Engineer: The binder covers a surface of strands, loops and adjoining helices on the ribonuclease P protein component from Amygdalobacter.

The target sequence is: MADLPPLAHLRRYNRLKASYSFSKTMQKGQMFPGRYLTCYILPKKYGPLRLGVACAKRTPNAVWRNYYKRRLRQAYQSNLEFLRSLNLGSLDCVLLAKHFPNKVSAADYCRDFSNILHNLSLHVRIKR

The starting 70-residue minibinder is: MSYAADIGVKDKNGKPLSTDRIEDESIKSKSAILRKVEEAIAKSPGKQFYVSVEDPNGNFIEFIRYEVED

Analyst: The structures and binding effects here are model predictions, not experimental findings. Each step mutates the binder and is compared with the parent sequence, the best so far.

Engineer: What does E62D do?

Analyst: It is predicted to weaken binding. E62 lies against target R125, whereas the shorter aspartate only grazes target N119 and H123, suggesting that reach matters. Binder G58 also loses its backbone hydrogen bond to target N115.

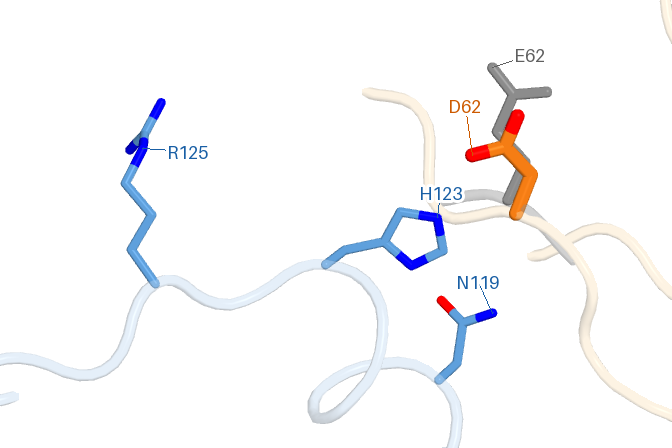
E62D near target N119, H123 and R125, with the old side chain gray, the new one orange and target residues blue. Throughout, dashed lines are the polar contacts of just the one model drawn; the discussion ignores those that don't recur across predictions.

Engineer: And Y50E?

Analyst: It is predicted to be very damaging, leaving no reliable pose. The strand residue Y50 rests on target Q30 and M31, where a charged glutamate probably cannot replace a broad ring.

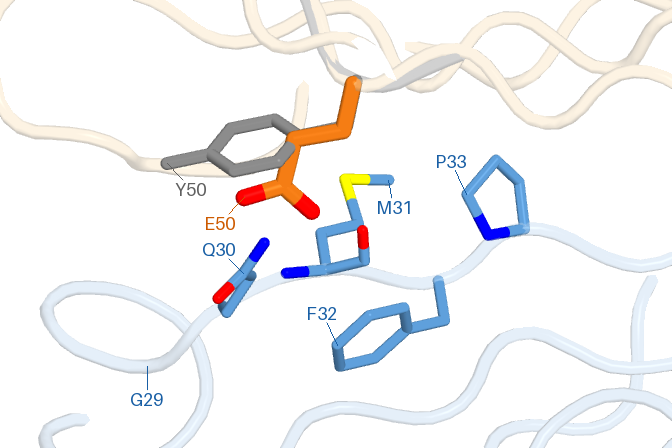
Y50E overlaid on the parent pose, near target Q30 and M31.

Engineer: What about D6L, Y50F, F60L and E62D together?

Analyst: They are far inferior by the score, with no dependable placement. Leucine cannot keep D6's salt bridge to target K98, and F60's ring against target G34, N115, I116 and N119 is gone, but the blame cannot be divided.

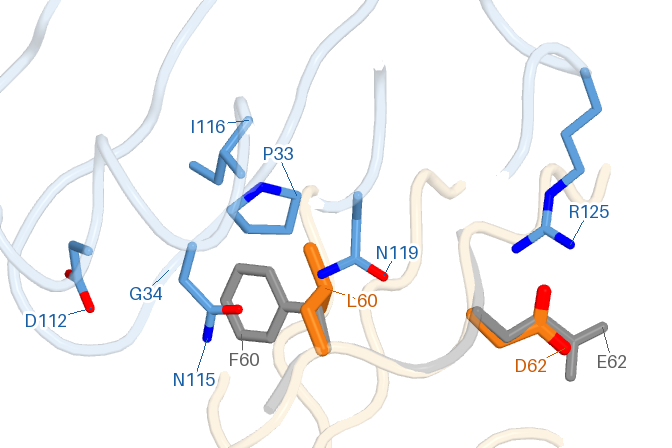
F60L and E62D overlaid on the parent pose, near target I116, N119 and R125.

Engineer: E23Q, N59D, F60L and F63S?

Analyst: This variant is predicted to bind much more weakly, and its pose is uncertain. It removes the charge pairing E23 with target R35, plus both rings touching target I116 and N119. Any of these could matter.

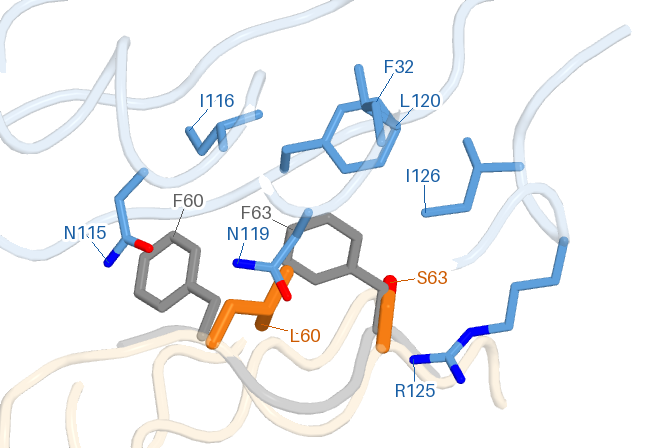
F60L and F63S overlaid on the parent pose, near target F32, I116 and N119.

Engineer: How does R21D fare?

Analyst: It is predicted to weaken binding sharply. R21 lies against target R35 despite their like charges, so an acid looks attractive, yet no convincing pose emerges. The long side chain may matter more than the repulsion.

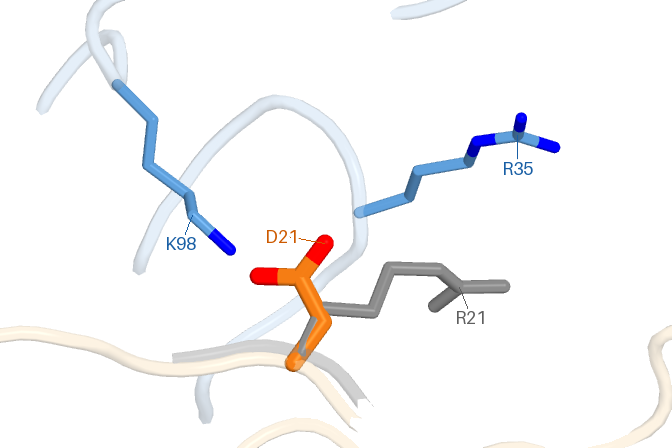
R21D overlaid on the parent pose, near target R35 and K98.

Engineer: And D6H?

Analyst: It is predicted to strengthen binding greatly and becomes the parent sequence. Histidine gives up the salt bridge to target K98, keeps touching P33 and G34, and adds R35. Binder E54 gains a salt bridge to R35, while binder F63 and I64 meet target S121 and H123, though R21 leaves R35. The benefit may come from this wider adjustment.

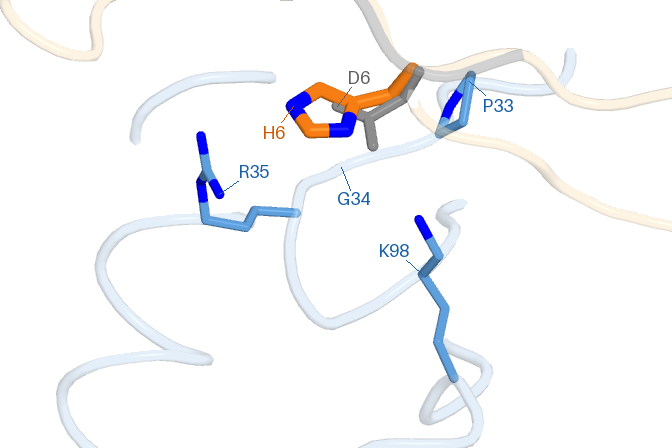
D6H near target P33, G34, R35 and K98.

Engineer: What about H6L, G8F, K15N and S52V?

Analyst: The set is predicted to be highly damaging, with no clear pose. Valine lacks the hydroxyl with which S52 can bond to target P33's backbone, and phenylalanine at binder position 8 might crowd target M31 and P33. Neither is tested alone.

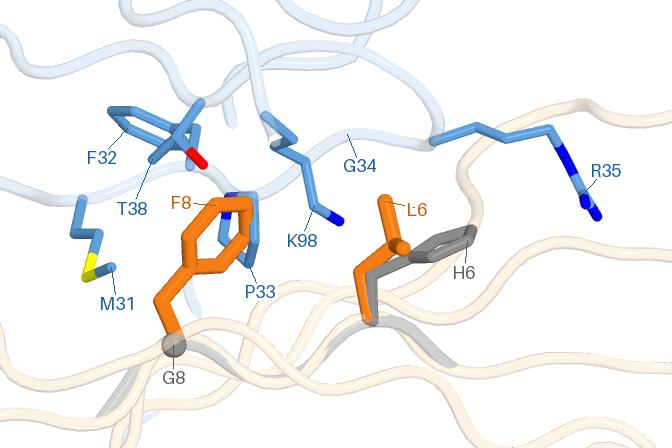
G8F and H6L overlaid on the parent pose, near target M31, P33 and R35.

Engineer: G58E?

Analyst: By the score it is far inferior, and the binder's position becomes uncertain. G58 bonds to target N115 through its backbone, so the loop may need a shape that glycine adopts more easily.

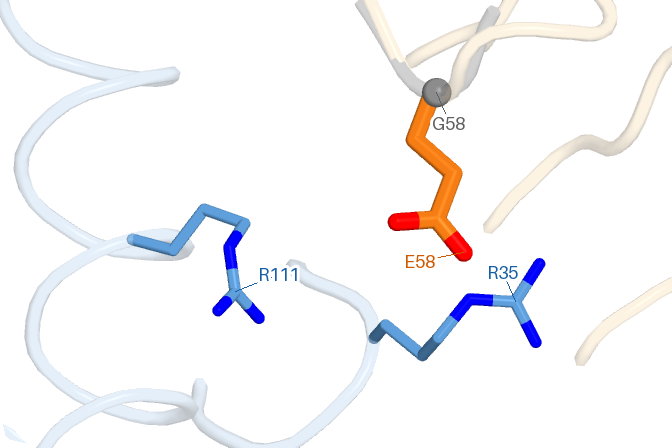
G58E overlaid on the parent pose, near target R35 and R111.

Engineer: What happens with K10V?

Analyst: It is predicted to weaken binding severely, without a trustworthy pose. K10 lies along target M31 and hydrogen-bonds to the backbone of M26, Q27 and G29. Valine has neither the reach nor the amine for that.

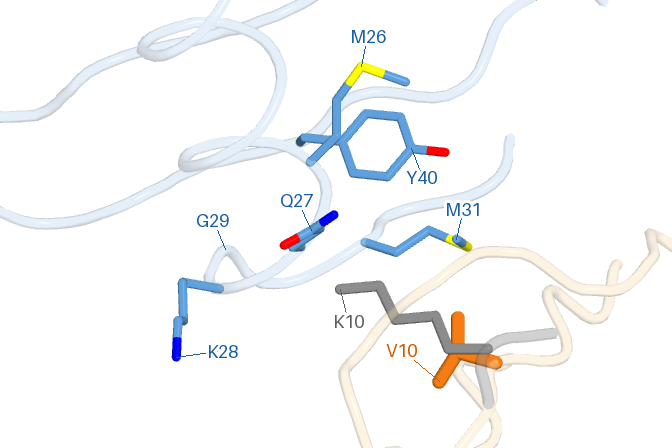
K10V near target M26, Q27, G29 and M31.

Engineer: G8S, E38R, Y50I and F60L?

Analyst: Together they are predicted to be very damaging, and no pose is convincing. Reversing binder E38's charge precludes its salt bridge with target R125, and the rings of Y50 and F60 disappear. The causes remain entangled.

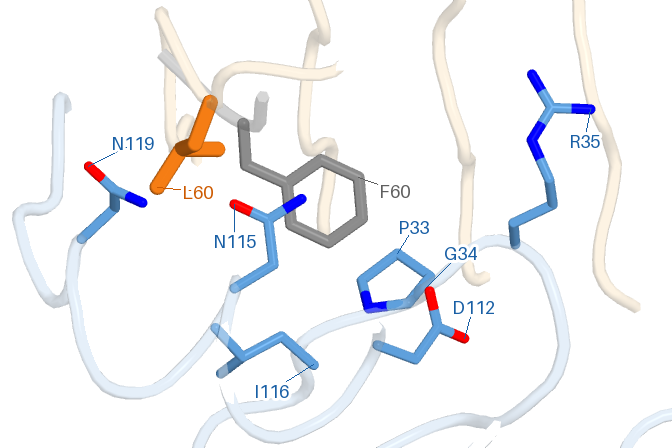
F60L overlaid on the parent pose, near target G34, N115, I116 and N119.

Engineer: And Y66E?

Analyst: This design is predicted to bind far more weakly. The strand residue Y66 rests on target R125 and K127, but glutamate holds no lasting contact despite its complementary charge. Binder E23 and E54 also lose their bridges to target R35. Ring packing seems more useful here than charge.

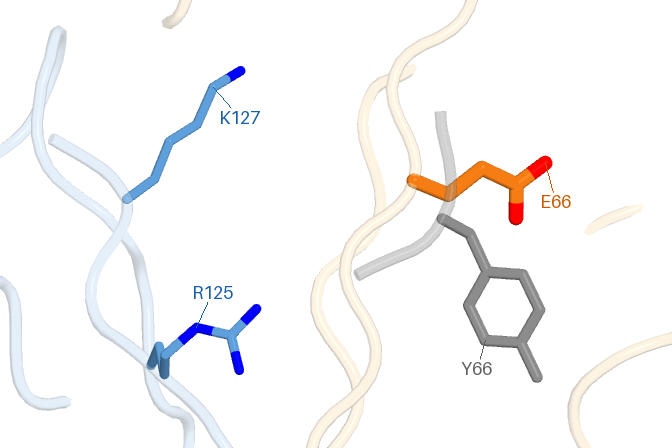
Y66E near target R125 and K127.

Engineer: What of P16N, E38D, E54D and E67G?

Analyst: They are far inferior by the score, with no reliable pose. The loop proline touching target M26 and Y40 is replaced, two bridging acids shorten, and glycine may loosen the strand paired with target R125 and K127. No single culprit is identifiable.

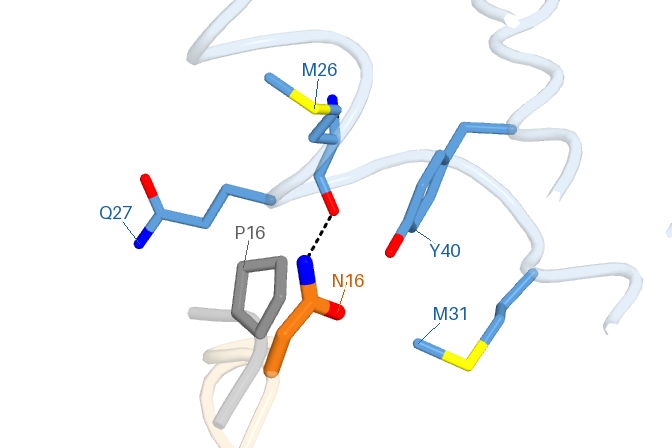
P16N near target M26 and Y40.

Engineer: H6D, K10R, D20E and I64E?

Analyst: The combination is predicted to weaken binding greatly, leaving the placement unresolved. It alters K10's hydrogen-bonding tip and puts a charge where I64 meets target H123, though neither effect is isolated.

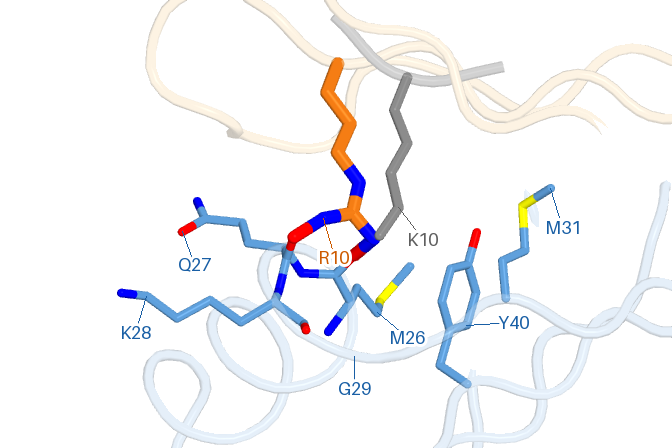
K10R near target M26, Q27 and G29.

Engineer: How does F60H do?

Analyst: It is predicted to be strongly damaging. Histidine still touches target N115 and hydrogen-bonds to N119, but loses G34 and I116, while binder F63 loses target L120 and S121. The patch around I116 probably prefers a nonpolar partner.

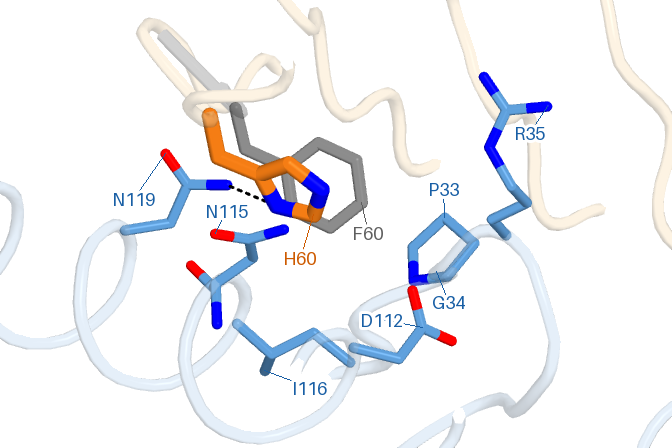
F60H near target G34, N115, I116 and N119.

Engineer: And K10R alone?

Analyst: Much weaker binding is predicted, with no dependable pose. Arginine keeps the charge, so the backbone of target M26, Q27 and G29 seems to suit lysine's compact amine specifically.

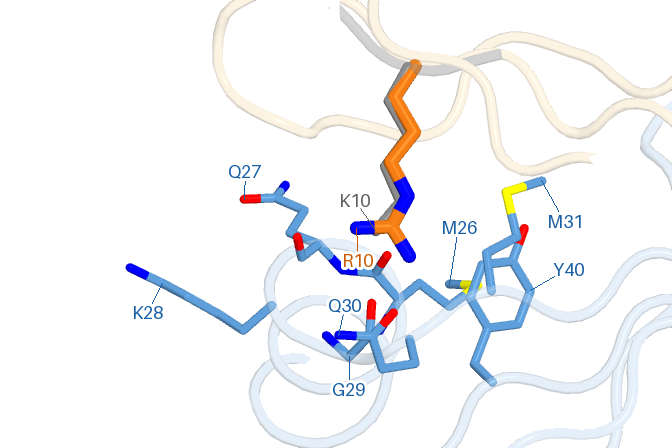
K10R overlaid on the parent pose, near target M26, Q27 and G29.

Engineer: What about H6D, A32E, F60I and E67I?

Analyst: They are predicted to be advantageous, and all four enter the parent sequence. D6 restores the bridge to target K98, I60 nestles against target N115, I116 and N119, and I67 keeps a backbone bond to target K127. Binder E32, on the helix, makes no lasting contact, and E54's bridge to target R35 is lost. These contacts do not reveal which mutation helps.

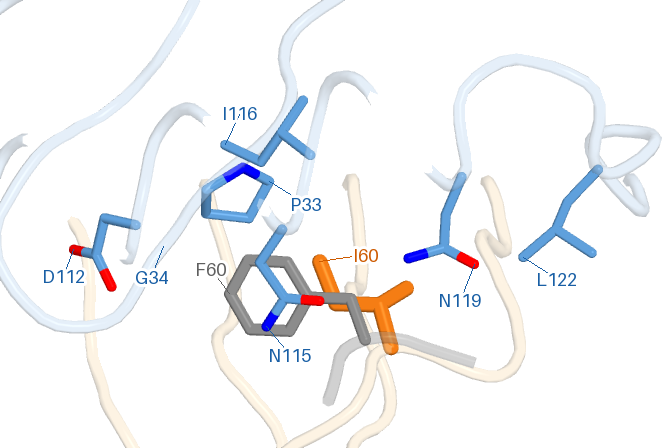
F60I near target N115, I116 and N119.

Engineer: R21H?

Analyst: It is far inferior by the score. Histidine still touches target R35 and should ease the repulsion, but binder E23 loses its salt bridge there. As with aspartate, arginine's replacement may unsettle the surrounding arrangement.

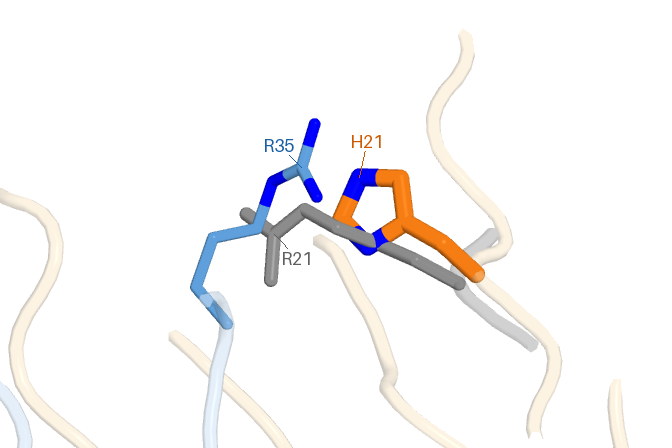
R21H near target R35.

Engineer: And P16L, E23R, N59S and I60L?

Analyst: They are predicted to weaken binding heavily, with no credible pose. E23R turns attraction to target R35 into likely repulsion, while the side chains meeting target M26 and I116 change shape. Their separate effects are unknown.

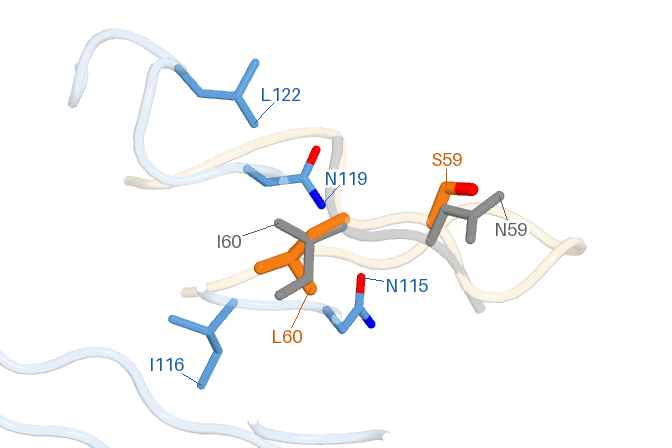
I60L and N59S overlaid on the parent pose, near target N115, I116 and N119.

Engineer: Which design comes out best?

Analyst: The one carrying A32E, F60I and E67I, with D6 restored. It is far superior to the start by the score, and its interface is predicted with confidence.

Its sequence is: MSYAADIGVKDKNGKPLSTDRIEDESIKSKSEILRKVEEAIAKSPGKQFYVSVEDPNGNIIEFIRYIVED

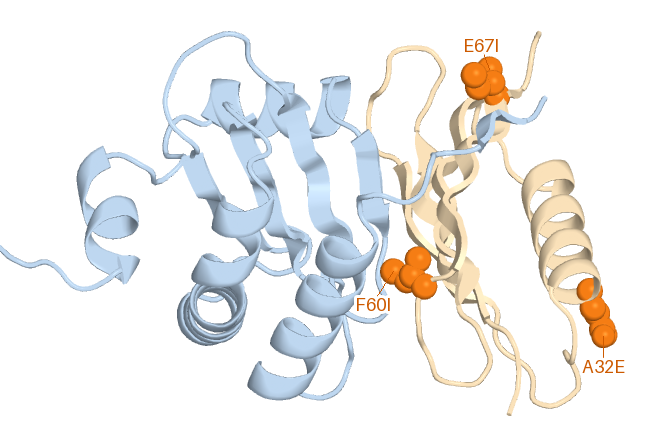
The final complex, with the target pale blue, the binder pale orange and side chains differing from the start as orange spheres.

Engineer: So what does this target want from a binder?

Analyst: The predictions favor lysine at binder position 10 for the target backbone at M26, Q27 and G29, tyrosine at 50 over target Q30 and M31, and glycine at 58 beside target N115. Position 60 suits a nonpolar side chain against target I116, either isoleucine or phenylalanine; leucine appears only in losing combinations. Position 6 accommodates histidine or aspartate, depending on context.

The best design pairs binder R65 and I67 with the target backbone at R125 and K127, supported by E62 and Y66, and sets R21 and E23 beside target R35. Binder P16, S52 and F63 add contacts but are never changed alone. The predictions argue against shortening E62, replacing K10 even with arginine, or swapping R21, Y50 or Y66 for acids simply because the target surface is basic.